The target is a Bet v I/Major latex protein domain-containing protein from Asteraceae.

Target sequence: MALSGKLIGYAEISKKGDVFHDLFRHNPHEIVAIAPNKIIEAVNEENHMAVFKVIGGDLVEELYKSFTIILHVEQKGDGQVATWTFEFEKPNVSVPYPTSMMDYLCDLVKDLDAHGSTN

Starting nanobody, numbered sequentially rather than by an antibody scheme: EVQLVESGGGVVQPGGSLRLSCAASGSTISNTSLAWYRQAPGKQRELVALILPRDPIISADSVKGRFTISRVNAKDTVYLQMNSLRPEDTALYYCYMRKWEGDDDEIYWGQGTLVTVSS

Predicted structure:
Amino acid sequence: MALSGKLIGYAEISKKGDVFHDLFRHNPHEIVAIAPNKIIEAVNEENHMAVFKVIGGDLVEELYKSFTIILHVEQKGDGQVATWTFEFEKPNVSVPYPTSMMDYLCDLVKDLDAHGSTN
Amino acid sequence: EVQLVESGGGVVQPGGSLRLSCAASGSTISNTSLAWYRQAPGKQRELVALILPRDPIISADSVKGRFTISRVNAKDTVYLQMNSLRPEDTALYYCYMRKWEGDDDEIYWGQGTLVTVSS
């Protein structure tokens, strides 16, 4: 049974403007809260991509051998689509897929679309 | 001094329910990771459920759909609602809190509360 895992989630956005910067600039603490305190970030502003490699905290000390979160925001029709990708290594098959975390990140984007930035 | 005090354990029949509580003193629980672990006689301690800052939840497959972790920040309390209890759920249940403030990373454990499921 494969111990490497990948989970992809999408959030469609009707709001015009630069959702990548709204999410990254106004809600960075919400992303960090999921992967608390020890993250290496790589941001490609030209391509609207960000990579968050988790190097400390509960995710990699208690649950996963490795955990990486990738954000990509693309234009699609008159709106935008945010794609969240989790790449992780499980230490054993009983460790669950992190679906609650994916749901949270997709909801964060939907909150931006509906209400603007949130805390 | 930060302390975690568990309560709510006891003896229950198979199929029954219990609600465990863990009260934190000397610290707030907002912006912390909280969890329940359990240790059965002769076995290693295992994660039951983890609630991250901003409330994503990760639960062991063995309790998924039966146990629910929750927190009430205003009461500085984390809960474990345990339904459809089985004899294999018999264990000492421990409360766990992980707290980050700047560069400080501290882990706290409670003393445990005993749950016995017997027919």

All structures and binding effects here are computed, and only experiments could confirm them.

What does P56V, in the binder's CDR2 loop, do to the starting design?

Result: Computed binding goes down. P56 rests against target I34, M101 and Y104, and the valine variant cannot be placed reliably. Valine is also nonpolar, so the loss may reflect proline's ring shape or its restraint of the backbone. The starting design remains the current lead.

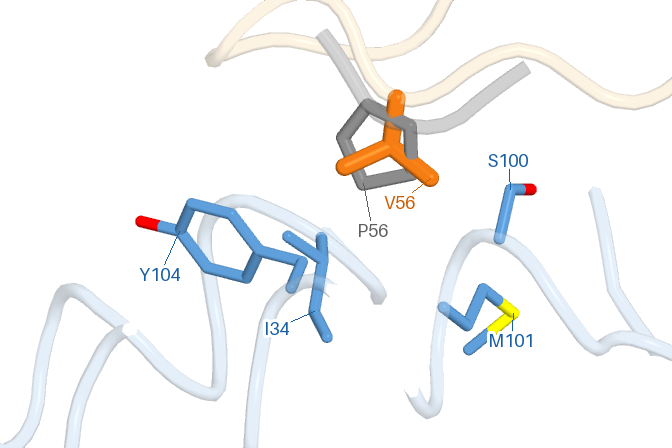
P56V near target I34, M101 and Y104, with the old side chain gray, the new one orange and target residues blue. Throughout, dashed lines are the polar contacts of just the one model drawn; the discussion ignores those that don't recur across predictions.

How does L50K, which puts a charge at the beginning of CDR2, compare?

Result: The calculation disfavors it. L50 lies against target D58, so a lysine might seem a natural partner, but no dependable complex emerges. The site may suit a compact hydrocarbon better than a long, charged chain.

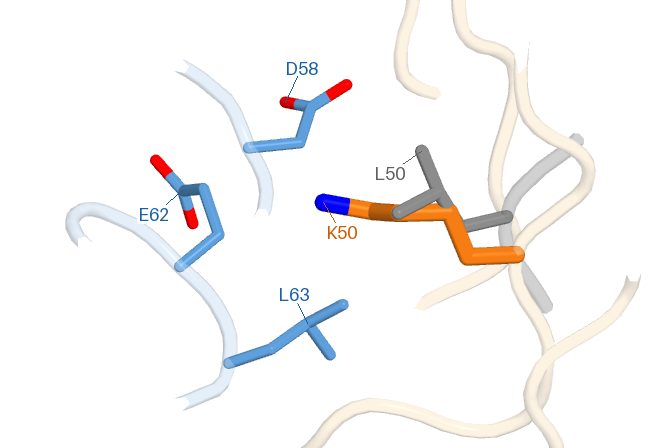
L50K beside target D58, E62 and L63.

What follows from R54K, an exchange of basic residues in CDR2?

Result: Predicted binding is essentially unchanged. Arginine forms a salt bridge with target E30 and touches Y104. Lysine does both and also meets target A33, while binder L52 reaches target I34. Either positive side chain appears to serve, and the current lead keeps R54.

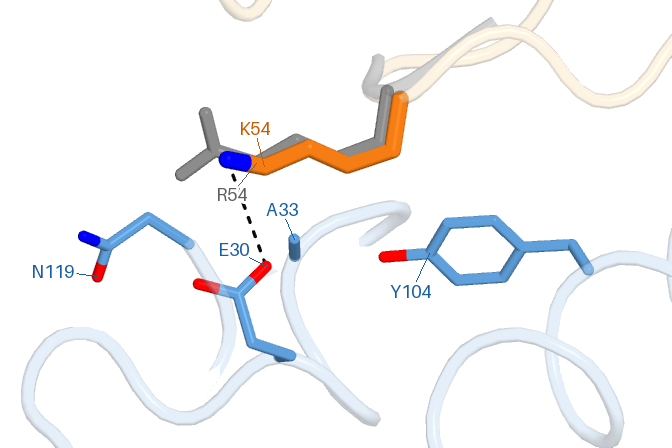
R54K with target E30, A33 and Y104.

What about two CDR2 mutations together, R54N+S59I?

Result: Computed binding drops sharply, and no trustworthy pose is found. Neutral asparagine cannot reproduce the salt bridge to target E30, and isoleucine adds bulk where S59 only grazes target P96. Either mutation could be responsible.

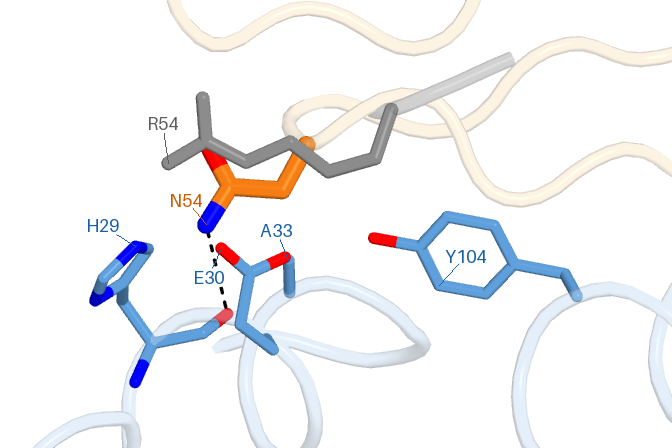
R54N near target H29, E30, A33 and Y104.

How does the binder respond to S33K in CDR1?

Result: This mutation is predicted to be very harmful. S33 hydrogen-bonds to target D58, and with lysine the model settles on no clear arrangement. Although the charges are complementary, lysine is probably too long for a gap that serine already spans.

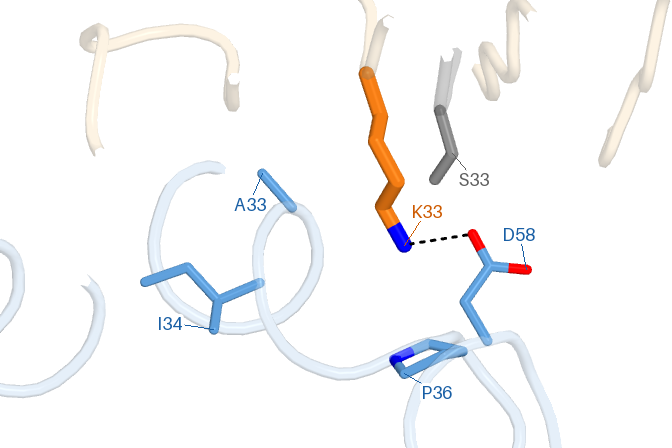
S33K among target A33, I34, P36 and D58.

What happens when R54F+S59F adds two aromatic rings to CDR2?

Result: By the model, the variant is much less likely to bind, and its placement is uncertain. Phenylalanine has no charge to offer target E30, and a ring may not fit where serine skims target P96. The two effects cannot be separated.

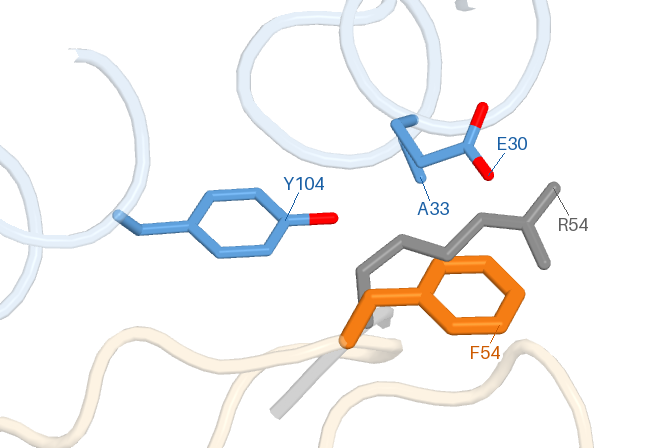
R54F beside target E30, A33 and Y104.

What does R54A do on its own?

Result: Predicted binding is reduced, with no reliable structure to inspect. Alanine lacks both the charge that pairs with target E30 and the long chain that meets Y104. Since binder S59 is untouched, this variant shows that position 54 matters in itself.

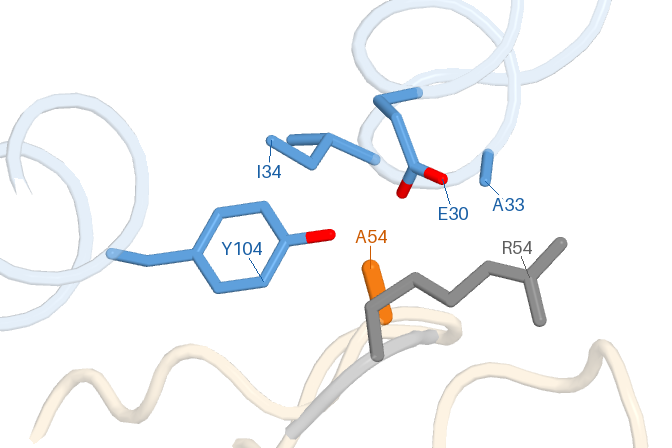
R54A with target E30, A33, I34 and Y104.

How does I58F, from a branched to an aromatic side chain in CDR2, fare?

Result: Computed binding goes up greatly. Isoleucine touches target L63 and P96; phenylalanine keeps both and extends to Y64, P98 and M101. The broader ring seems to fill this hydrophobic patch more completely. Elsewhere, binder D61 meets target S94, while binder L52 and P56 lose target M101 and I34, respectively. The I58F variant becomes the current lead.

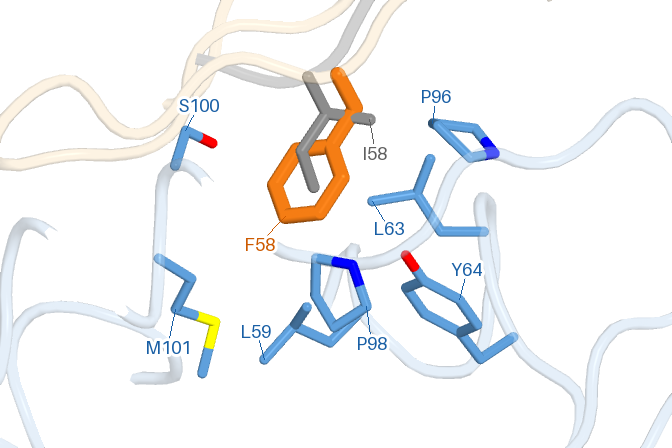
I58F amid target L63, Y64, P96, P98 and M101.

With F58 in the binder, what is the effect of R54P?

Result: It is predicted to be harmful. Proline still touches target Y104 but gives up A33 and the salt bridge with E30. Nonpolar contact alone apparently does not replace the charge pair.

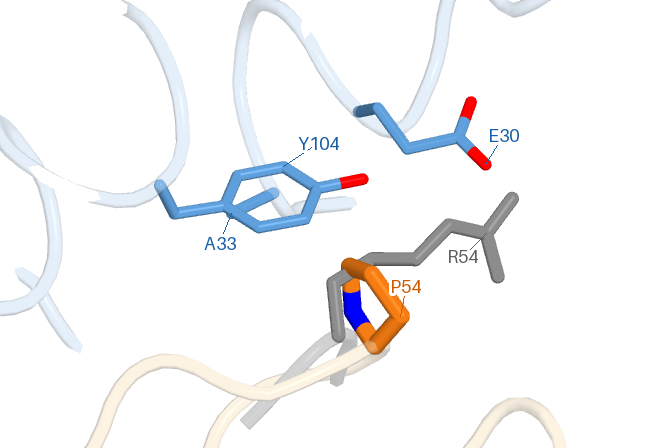
R54P near target E30, A33 and Y104.

What comes of S33G+F58N, which alters both CDR1 and CDR2?

Result: The calculation strongly disfavors the pair and yields no credible complex. Glycine removes the hydroxyl that bonds to target D58, while asparagine puts a small polar group in place of the ring against the target's hydrophobic patch. Both are plausible costs, though their shares are unknown.

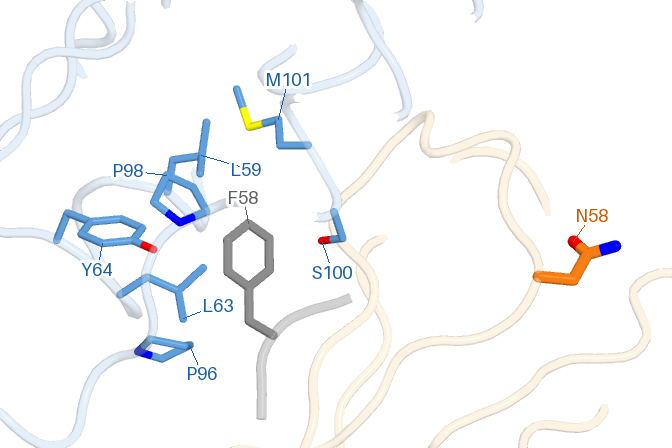
F58N, overlaid on the earlier design's pose, with target L63, Y64, P96, P98 and M101.

How does R54K behave now that the binder carries F58?

Result: It is predicted to be harmless, with no clear gain. Lysine matches arginine's salt bridge to target E30 and its contacts with A33 and Y104, supporting the idea that charge and reach are what count. R54 stays.

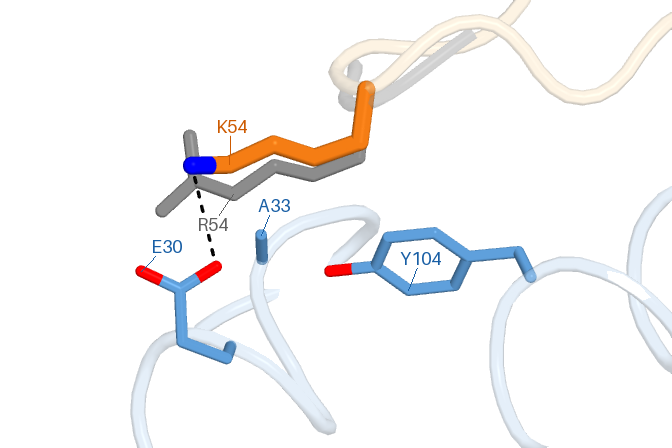
R54K alongside target E30, A33 and Y104.

In CDR3, what does the acid-to-amide mutation D105Q do?

Result: Predicted binding is improved. D105 holds a negative charge close to target E61, whereas neutral glutamine just brushes target K38 and G57. Binder R98 also gains a salt bridge to target E62, and binder W100 a hydrogen bond to the backbone of target P36. With so little direct contact from glutamine, relief of repulsion is a likely explanation. D105Q joins I58F in the current lead.

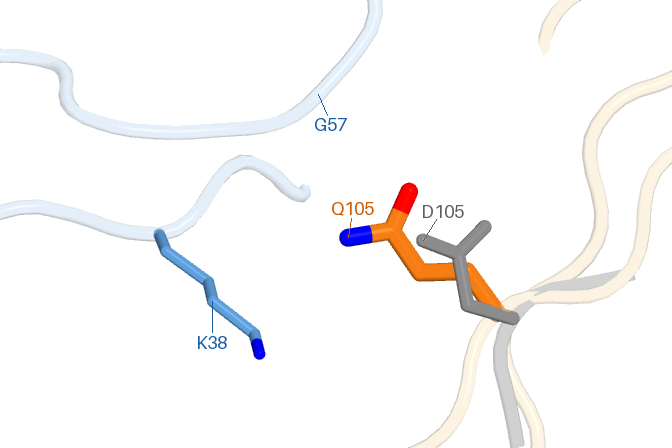
D105Q near target K38 and G57.

What does L50K do in this background?

Result: Computed binding falls steeply. Lysine keeps leucine's contact with target D58, forms a salt bridge to it and touches L63. Other contacts shift: binder L52 gains target D58 and L59, and the backbone of binder G102 bonds to target N37, while binder P53, R54 and F58 lose target P36, I34 and L59, respectively.

These contacts do not readily explain so large a drop. Stripping water from a charged group may cost more than the salt bridge repays.

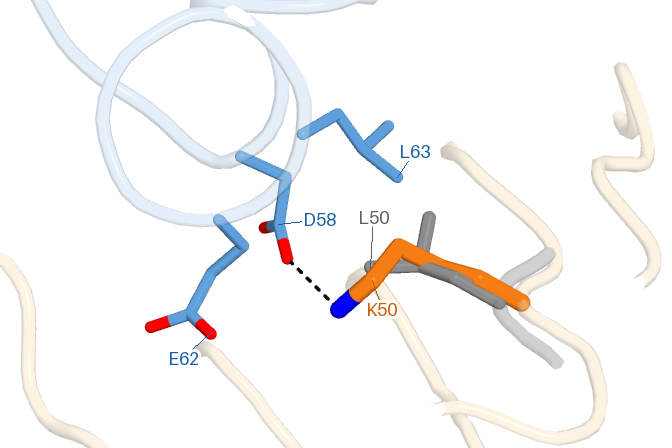
L50K with target D58, E62 and L63.

How does the CDR3 pair Y96R+W100Y compare with the current lead?

Result: The calculation favors it. Y96 hydrogen-bonds to target D58 and touches E62; arginine trades these for a salt bridge with D58, which suits this acidic surface. At binder position 100, tyrosine gives up tryptophan's hydrogen bond to the backbone of target P36 but lies across A35, P36, K38 and G57.

Binder S33, L50 and R98 add contacts with target D58, L63 and E61, respectively, while binder P53 and R54 lose target P36 and I34. Neither mutation can be credited alone, and both enter the current lead.

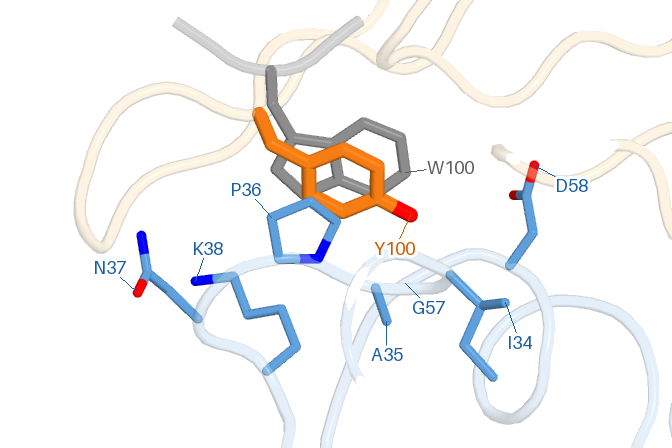
W100Y among target A35, P36, N37, K38 and G57.

What happens when R54G removes this CDR2 side chain altogether?

Result: The variant is less likely to bind, by the model. The salt bridge to target E30 and the contact with A33 disappear, leaving only a faint touch on Y104. Binder P53 picks up target A33, apparently without making up the difference.

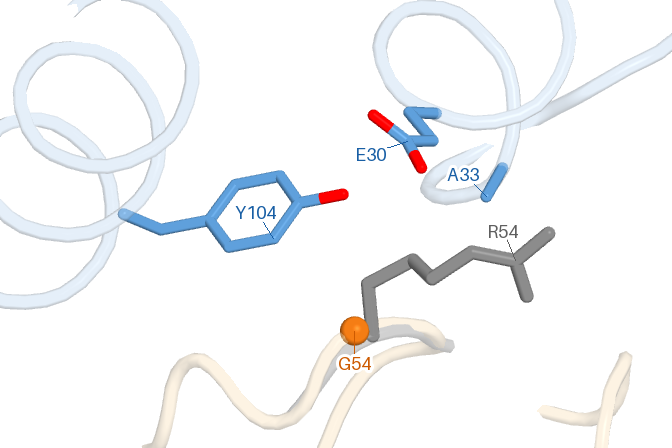
R54G beside target E30, A33 and Y104.

What is the effect of Y100F, which takes a hydroxyl out of CDR3?

Result: Predicted binding is reduced. The ring keeps target P36 and G57 and gains N37, but leaves A35 and K38. Although binder P53 regains target P36, binder G102 and D103 lose their backbone hydrogen bonds to target N37 and K38, and binder Q105 also parts from K38. The hydroxyl may help seat CDR3 along this target loop, though no hydrogen bond of its own is identified.

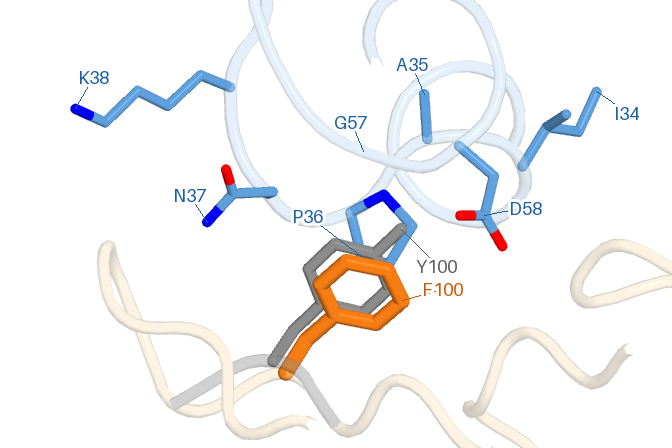
Y100F with target A35, P36, N37, K38 and G57.

How does R54W, with its large indole ring, fare in CDR2?

Result: Computed binding goes down markedly. Tryptophan touches target E30, A33 and Y104 as arginine does, but forms no salt bridge. Binder S33 and P53 lose packing against target D58 and I34, and the backbone hydrogen bond of binder D103 moves from target K38 to N37. Lost charge, perhaps compounded by bulk, is the likely cause.

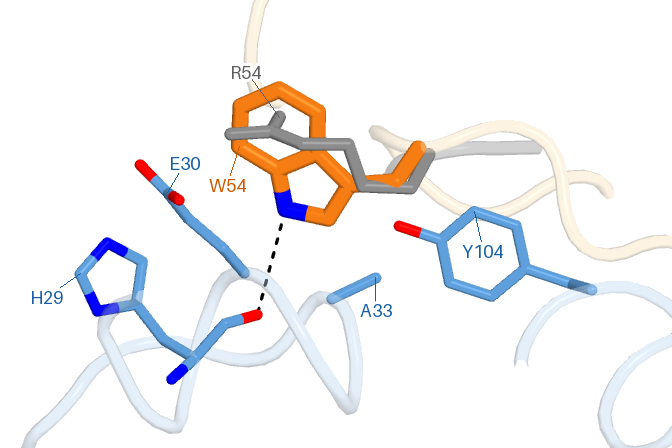
R54W near target H29, E30, A33 and Y104.

The best design overall carries I58F+Y96R+W100Y+D105Q. Its predicted binding is much improved over the start, and its interface is modelled with confidence.

Final sequence: EVQLVESGGGVVQPGGSLRLSCAASGSTISNTSLAWYRQAPGKQRELVALILPRDPIFSADSVKGRFTISRVNAKDTVYLQMNSLRPEDTALYYCRMRKYEGDDQEIYWGQGTLVTVSS

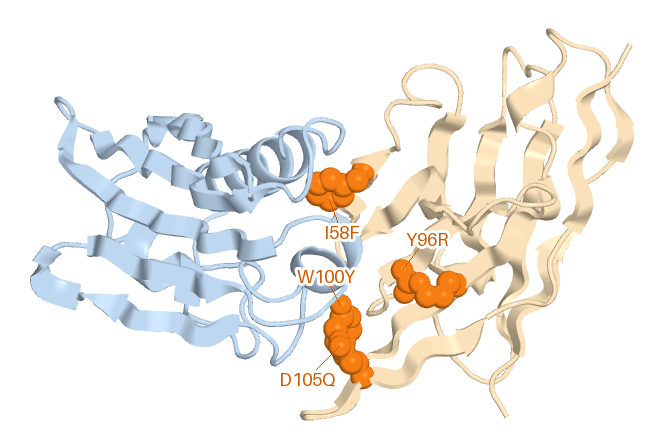
The final complex, with the target pale blue, the binder pale orange and the side chains of I58F+Y96R+W100Y+D105Q as orange spheres.

The predictions favor a binder that matches each part of this target's surface. An aromatic ring at binder position 58 covers the hydrophobic patch of target L59, L63, Y64 and P98, with binder P56 nearby against target M101 and Y104. A long, positive side chain at binder position 54, arginine or lysine, pairs with target E30.

The target's acidic D58, E61 and E62 are met by binder R96 and R98, with hydrogen bonds from binder S33, framework Y37 and a neutral Q105. Along the target loop from A35 to K38, tyrosine is preferred to phenylalanine at binder position 100, although its gain over tryptophan is seen only together with R96.

The predictions disfavor uncharged replacements at binder position 54, valine at 56 and aspartate at 105. They also disfavor lysine at 33 or 50, even with target D58 close by: positive charge appears to help only where the side chain fits, and these sites do better with serine and leucine.